The target is a DUF1540 domain-containing protein from Eubacteriales.

Target sequence: MPKVSCSVESCYYNNSSVCQAEKLQVGGEGASITEATYCESYTSKQNARNAIEQVGYPGQTETICCDVNTCMYNSGWKCSLNEIEISSLCNVSNYAHTDCLSFERNS

Starting minibinder: DLPDRITVTLDGERRTYPADDPRLEAIIEEKARRHGYPAALAEKILASLRANRAYRSIRSPSERRRIARHLKRSIADWNRLLQ

A model of the two together, with the target as the first chain:
Amino acid sequence: MPKVSCSVESCYYNNSSVCQAEKLQVGGEGASITEATYCESYTSKQNARNAIEQVGYPGQTETICCDVNTCMYNSGWKCSLNEIEISSLCNVSNYAHTDCLSFERNS
Amino acid sequence: DLPDRITVTLDGERRTYPADDPRLEAIIEEKARRHGYPAALAEKILASLRANRAYRSIRSPSERRRIARHLKRSIADWNRLLQ
């Protein structure tokens, strides 16, 4: 099971700096730098509380999906690493404010 | 590791600034505006710049180390983008 370390404490899925999203989606197709990547699965605790759909139990992350085709660890639209880090240095109000710190450009 | 000077090319003009120069935020904002960077990308670069100036004053050792690790990745990347 892959592990996602995450410093984005405002995310609903963050539990003690470990992501509890069963399927994590990393975005940033064509990214040339880390800041152009992001965690699409980011969900604010406010939005989860306000959603009409019931938020079930967070589960252990089973899959890291990734559309960052410029990352050397992207294999078949999934991350080949068994551990990644999601982080941010700014106030996170949406998914685009997050970064995949494990991104490495393949060229 | 962390550069002490940052070079920015704007409209074909290349200028170099100390990393703590107070004018850098406006210069980076103007470059982002003129070159069409997404707003979130510009915000992340500015946040990295601000964190670089301030993280040594953060009292929590674990938080300082987390920020320093992020900065090591972030600054090298966007410093290259700005040139």

All structures and binding effects described here are computed predictions, and none has been tested by experiment.

## Mutant 1: Tyr37

In a loop of the binder, p.Tyr37Arg gives a large predicted loss against the starting design, which remains the parent. The tyrosine has no consistent partner on the target, and the arginine only grazes target Gly30 and Ser32. These contacts do not explain a loss of this size.

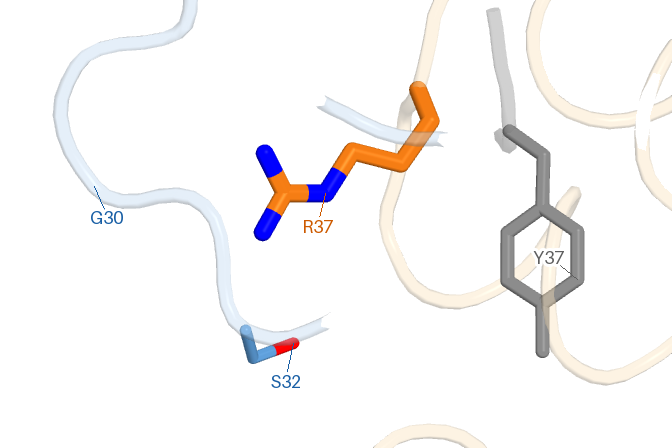
The p.Tyr37Arg site, with the old side chain in gray, the new one in orange and target Gly30 and Ser32 in blue. Dashes in these pictures mark polar contacts in a single prediction; a bond that most other predictions lack is treated as absent in the text.

## Mutant 2: Glu43

In binder helix 2, p.Glu43Leu brings a large predicted loss and is discarded. Glutamate hydrogen-bonds to target His97, whereas leucine can only rest against it. Binder Ala40 also parts from target Ala96, and binder Trp78 from target Glu35. Nonpolar contact seems a poor replacement for a directional bond that may help position the helix.

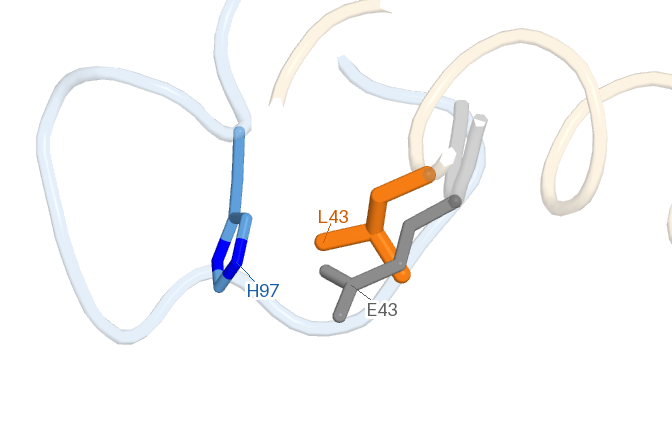
The p.Glu43Leu substitution beside target His97.

## Mutant 3: His70 and Asp77

Combining p.His70Arg and p.Asp77Ser in binder helix 3 produces a large predicted loss, and neither is kept. His70 hydrogen-bonds to target Ser87 and Asp99 while nestling among Ser88, Leu89 and Leu101. Arginine keeps the Ser87 bond and forms a salt bridge with Asp99, but leaves Ser88, and nearby binder Arg66 loses its hydrogen bonds to target Ser7 and Ser87. Serine at 77 gives up the aspartate's packing against target Ile33 and its bond to the Thr34 backbone. Either substitution could be responsible.

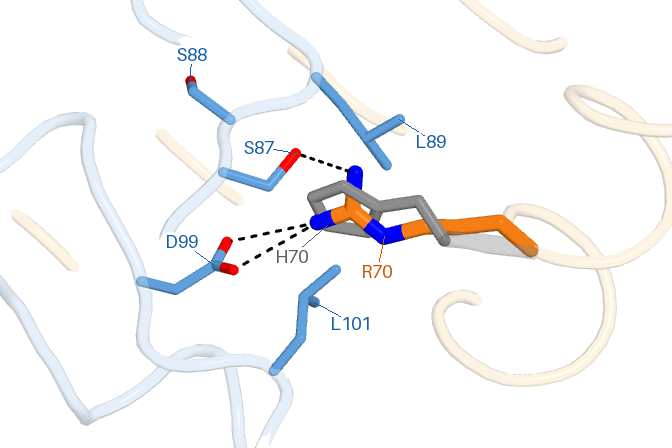
The p.His70Arg site with target Ser87, Ser88, Leu89, Asp99 and Leu101.

## Mutant 4: Leu41

The helix 2 substitution p.Leu41Val yields a predicted gain, making this mutant the parent. Leucine lies against target Glu35, while the shorter, beta-branched valine touches both Glu35 and Ala36. Binder Tyr37 now hydrogen-bonds to target Ser32 and meets Ile33, although binder Trp78 loosens from target Glu35. The smaller side chain may let the binder's neighboring loop settle closer to the target.

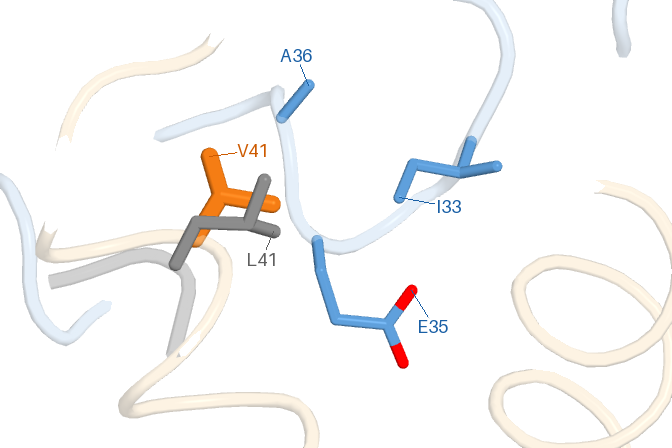
The p.Leu41Val site with target Ile33, Glu35 and Ala36.

## Mutant 5: Trp78

With p.Trp78Lys in helix 3, the binder shows a large predicted loss, so tryptophan stays. The ring only brushes target Ile33 and Glu35 in the parent, and lysine finds no lasting contact. Elsewhere, binder Tyr37 loses its bond to the target Ser32 backbone and its contact with Ala36, and binder Lys44 no longer packs against target Ala96. The bulky ring may support the interface indirectly, since its direct contacts explain little.

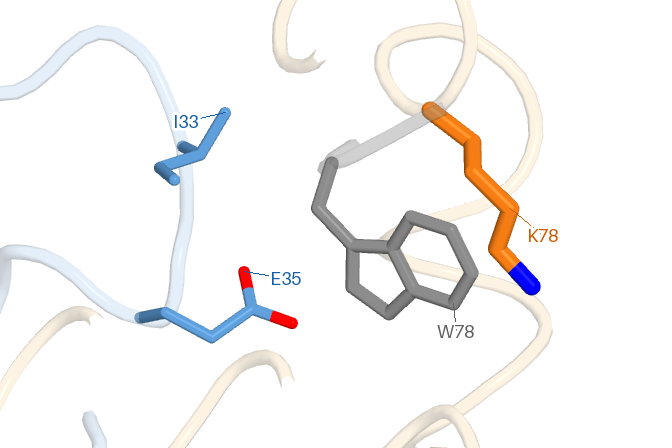
The p.Trp78Lys substitution near target Ile33 and Glu35.

## Mutant 6: Asp77

Reversing a charge in helix 3 with p.Asp77Lys gives a predicted gain, and the substitution joins Val41 in the parent. Aspartate sits close to the similarly negative target Glu35. Lysine still touches target Ile33 and hydrogen-bonds to Thr34, and adds a bond to the Phe103 backbone and a salt bridge with Glu104. Relief of repulsion and a longer reach plausibly both help.

Binder Ile45 and Ala47 also gain contact with target Ile33 and Leu89, respectively, and the backbone of binder Arg73 bonds to target Thr34. Binder Tyr37, however, gives up its bonds to target Ser32.

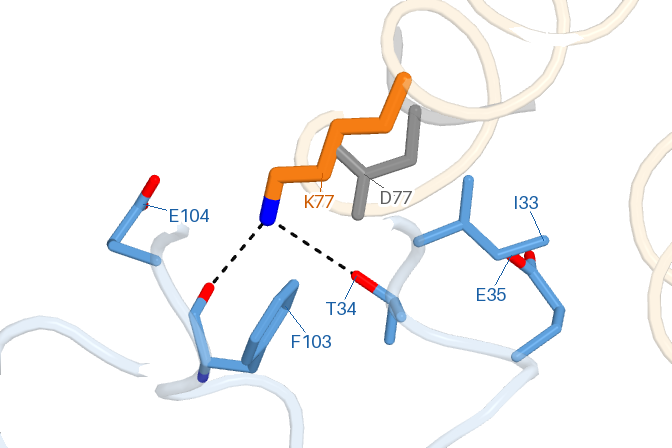
The p.Asp77Lys site with target Ile33, Thr34, Glu35, Phe103 and Glu104.

## Mutant 7: Ala32 and Asn79

Together, p.Ala32Leu in helix 1 and p.Asn79Ala in helix 3 bring a predicted gain, and both are carried forward. Neither position has a stable target contact before or after. Binder Tyr37 leaves target Ile33 and binder Ala51 leaves target Leu89, so the contacts do not account for the gain. Leucine might improve internal packing, and alanine generally suits a helix better than asparagine, but their contributions cannot be separated.

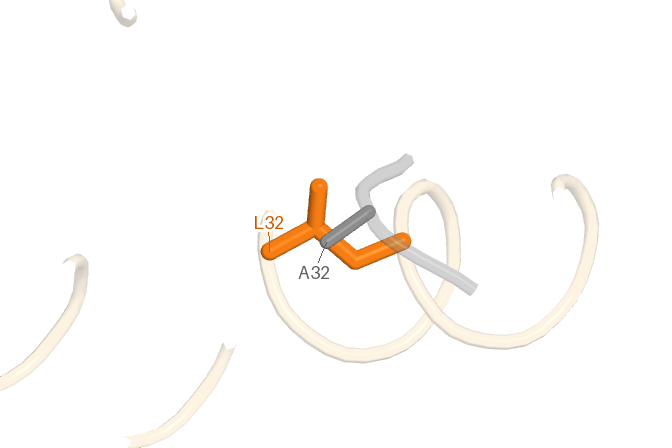
The p.Ala32Leu site, with no target residue near enough to show.

## Mutant 8: His70

On its own, p.His70Arg causes a large predicted loss, and histidine is retained. Arginine preserves the hydrogen bond to target Ser87 and the contact with Leu101, but loses the bond to Asp99 and the close fit against Ser87, Ser88, Leu89 and Asp99. Binder Lys44 also loses its salt bridge to target Asp99. As in mutant 3, another binder residue is disturbed, suggesting that this site accommodates a compact ring better than a long, charged chain.

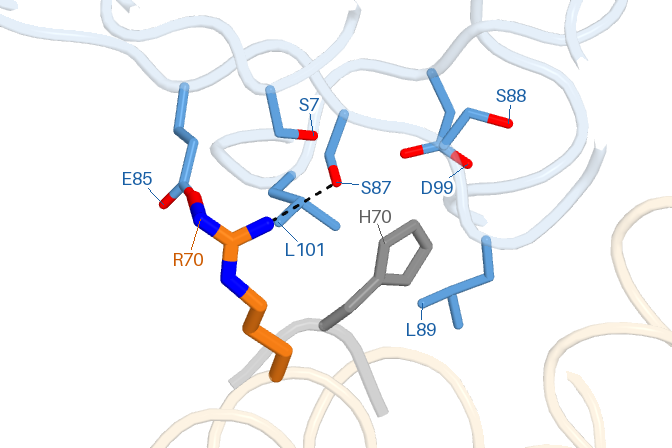
The p.His70Arg substitution among target residues including Ser87, Leu89, Asp99 and Leu101.

## Mutant 9: Ile45 and Arg73

Pairing p.Ile45Arg in helix 2 with p.Arg73Val in helix 3 leads to a large predicted loss, and both are dropped. In the parent, Ile45 lies against target Ile33 and Glu35, while binder Arg73 touches target Leu101 and bonds through its own backbone to Thr34. The mutant cannot be placed reliably on the target, so its contacts are unknown and neither substitution can be singled out.

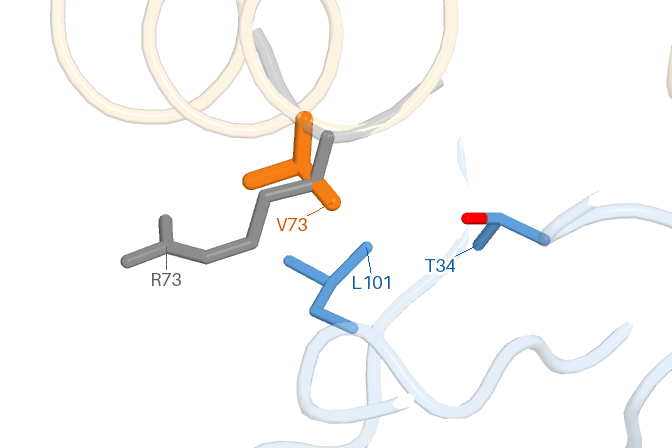
The p.Arg73Val site with target Thr34 and Leu101.

## Mutant 10: Glu43 and Leu81

The combination of p.Glu43Leu in helix 2 and p.Leu81Pro near the end of helix 3 registers a predicted loss, leaving the parent unchanged. Leu43 trades the hydrogen bond to target His97 for contact with Cys90. Pro81 abandons the leucine's packing against target Ile33 and merely skims Ser32 and Arg105, and proline may also fray the helix. New hydrogen bonds from binder Ser48 and Trp78 to target Glu35 apparently fail to compensate. Because p.Glu43Leu is unfavorable alone in an earlier parent, the proline's share is uncertain.

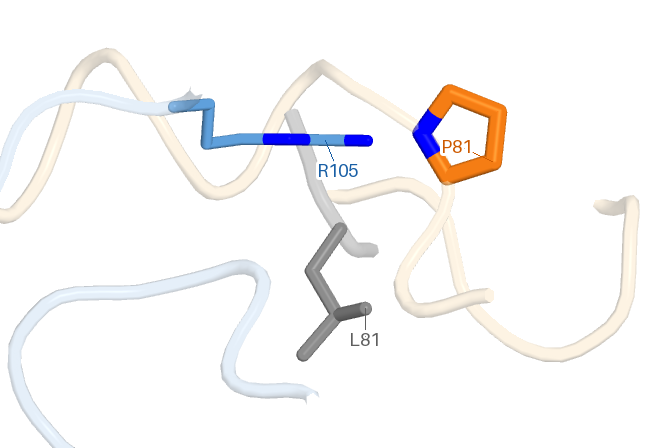
The p.Leu81Pro site near target Arg105, with the old binder superimposed on the new pose.

## Mutant 11: Ile45

Trimming a helix 2 side chain with p.Ile45Val leaves predicted binding about the same, and the parent keeps isoleucine. Valine still touches target Glu35 but no longer reaches Ile33. Binder Tyr37 regains target Ser32 and Ile33, while other contacts lapse, including the bond from binder Lys77 to target Thr34. These shifts may roughly cancel.

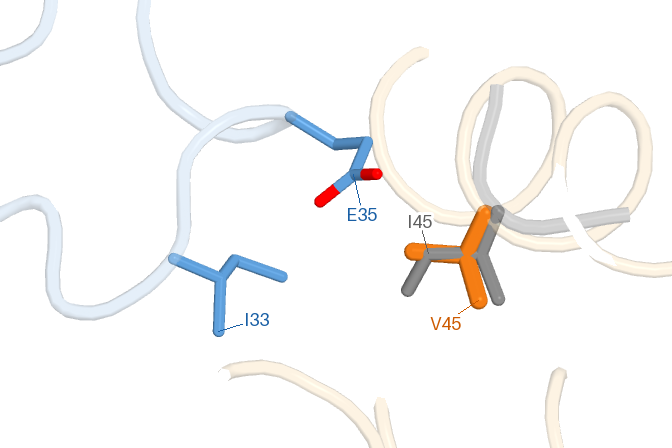
The p.Ile45Val substitution beside target Ile33 and Glu35.

## Mutant 12: Lys44

The charge-preserving p.Lys44Arg in helix 2 results in a large predicted loss and is set aside. Lysine hydrogen-bonds to the backbone of target Glu35, Thr37, Ala96 and Thr98 and forms a salt bridge with Asp99, tying together separate stretches of the target chain. Arginine keeps the salt bridge, but its backbone bonds go only to Ala96 and His97. Positive charge alone therefore seems insufficient. Lysine's small ammonium group probably fits a cluster of backbone oxygens that the broad, flat guanidinium cannot match.

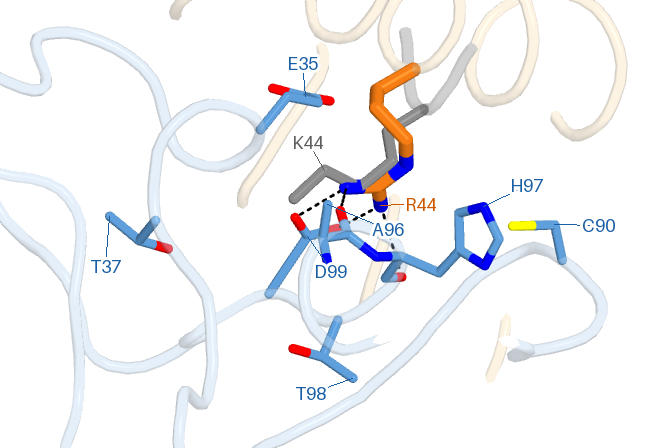
The p.Lys44Arg site with target Glu35, Thr37, Cys90 and Ala96 through Asp99.

## Mutant 13: Ile67

In helix 3, p.Ile67Phe is predicted to be roughly neutral and is not adopted. Both side chains rest against target Leu89, although binder Ala47 loses touch with target Leu89 and Cys90 in the mutant. This hydrophobic contact appears to tolerate an aromatic ring without benefiting from the added bulk.

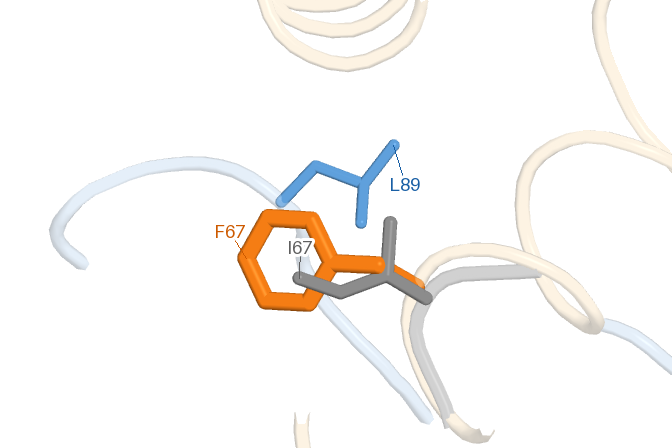
The p.Ile67Phe substitution next to target Leu89.

## Mutant 14: Lys44

Introducing p.Lys44His into helix 2 produces a large predicted loss, so lysine remains. Histidine hydrogen-bonds to target Asp99 and the Ala96 backbone, but lacks the salt bridge and the backbone bonds to Glu35, Thr37 and Thr98. Binder Ala40 and Ala47 lose their packing against the target too. Histidine and arginine both break up the backbone network, which supports the inference that lysine's length and tip geometry matter.

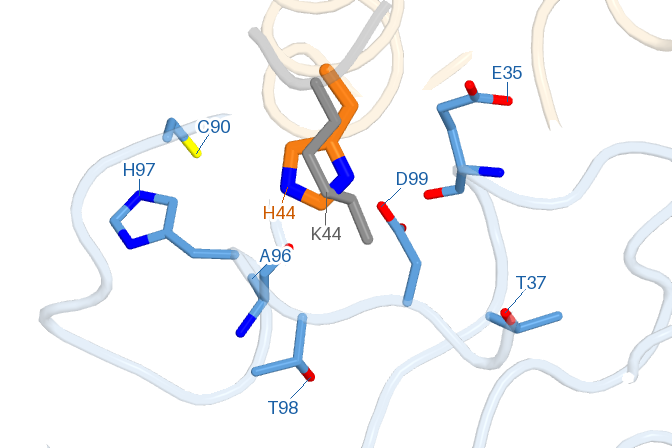
The p.Lys44His site with target Glu35, Thr37, Cys90 and Ala96 through Asp99.

## Mutant 15: Ile45

For p.Ile45Glu in helix 2, the outcome is a large predicted loss, and the parent stands. Glutamate loses the contact with target Ile33 and places a negative charge against Glu35. Binder Arg73 and Trp78 also let go of target Thr34 and Ile33, respectively. Since valine here gives up Ile33 at no evident cost, charge repulsion is the likelier cause.

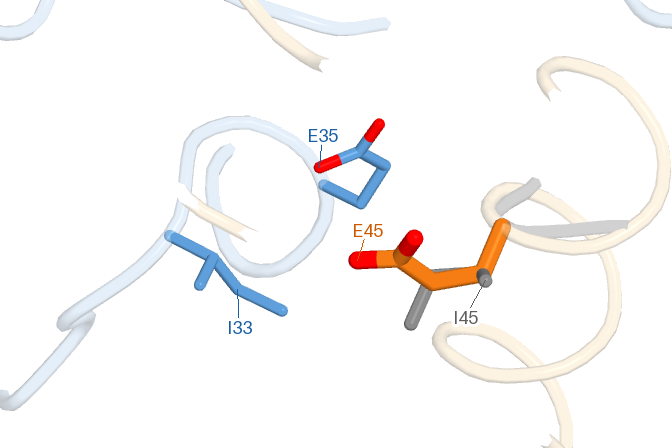
The p.Ile45Glu substitution beside target Ile33 and Glu35.

## Mutant 16: Arg69

The helix 3 substitution p.Arg69Tyr makes little predicted difference, and arginine is kept. Its salt bridge with target Glu85 gives way to a tyrosine lying against Glu85 and Leu101. The new packing may offset the missing ion pair, or that pair may contribute little.

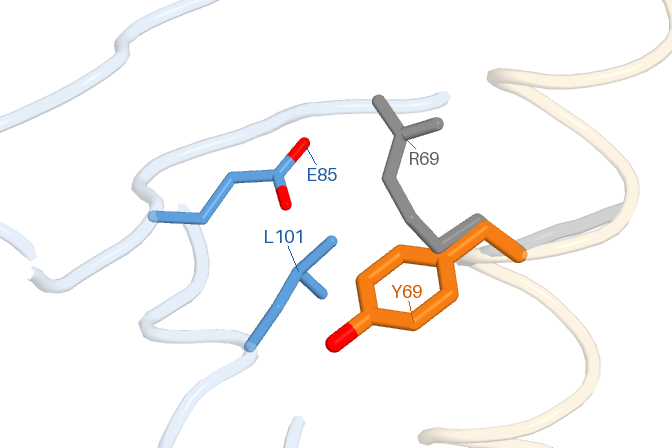
The p.Arg69Tyr site with target Glu85 and Leu101.

## Mutant 17: Ala40

Enlarging a helix 2 side chain with p.Ala40Ile leaves the prediction essentially unchanged, so alanine stays. Isoleucine keeps the contact with target Ala96 and extends to His97. Target Cys90 touches binder Lys44 instead of Ala47, and binder Arg73 gains a salt bridge with target Glu104. There seems to be room here, but filling it brings no clear advantage.

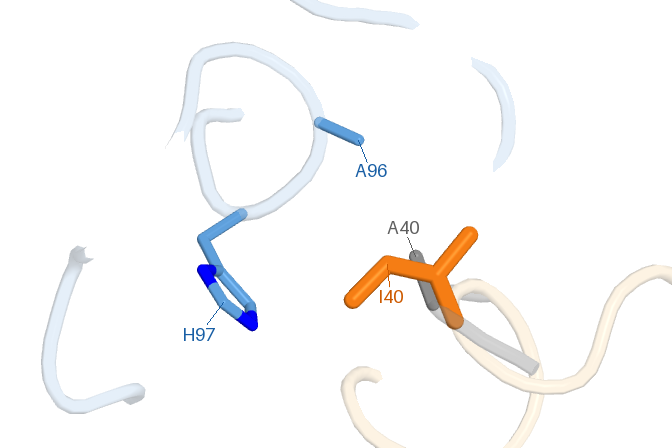
The p.Ala40Ile substitution near target Ala96 and His97.

## The resulting design

The best design overall is mutant 7, carrying p.Ala32Leu, p.Leu41Val, p.Asp77Lys and p.Asn79Ala. It shows a large predicted gain over the start, and its interface is modeled with confidence.

Final sequence: DLPDRITVTLDGERRTYPADDPRLEAIIEEKLRRHGYPAAVAEKILASLRANRAYRSIRSPSERRRIARHLKRSIAKWARLLQ

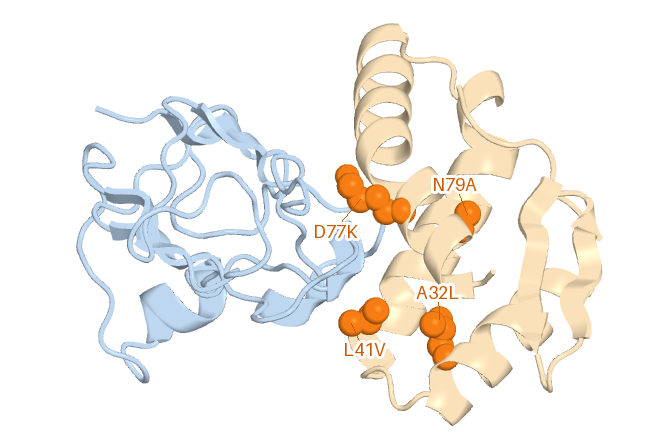
The final complex, with the target in pale blue, the binder in pale orange and the side chains that differ from the start as orange spheres.

## What the target favors

The predictions favor a precise polar center, presented by binder helices 2 and 3. Position 44 calls for lysine, which joins the backbone of target Glu35, Thr37, Ala96 and Thr98 and pairs with Asp99. Binder position 70 favors histidine between target Ser87 and Asp99, and position 43 a hydrogen-bonding partner for target His97, such as glutamate. Binder Arg66 and Ser74 add hydrogen bonds, though neither is probed by substitution.

Along target Ile33 to Ala36, the favored binder residues are valine at 41, isoleucine or valine at 45 and lysine at 77, with Trp78 and Leu81 covering target Ile33. Binder Ala47, Ile67 and Leu71 provide a nonpolar surface for target Leu89. The binder tolerates isoleucine at 40, phenylalanine at 67 and tyrosine at 69 without predicted gain.

The predictions argue against acidic side chains at binder positions 45 and 77, both close to target Glu35, and against arginine or histidine at 44, arginine at 70 and leucine at 43. They also favor keeping binder Tyr37 and Trp78 over the basic replacements tried, even though their direct contacts look sparse.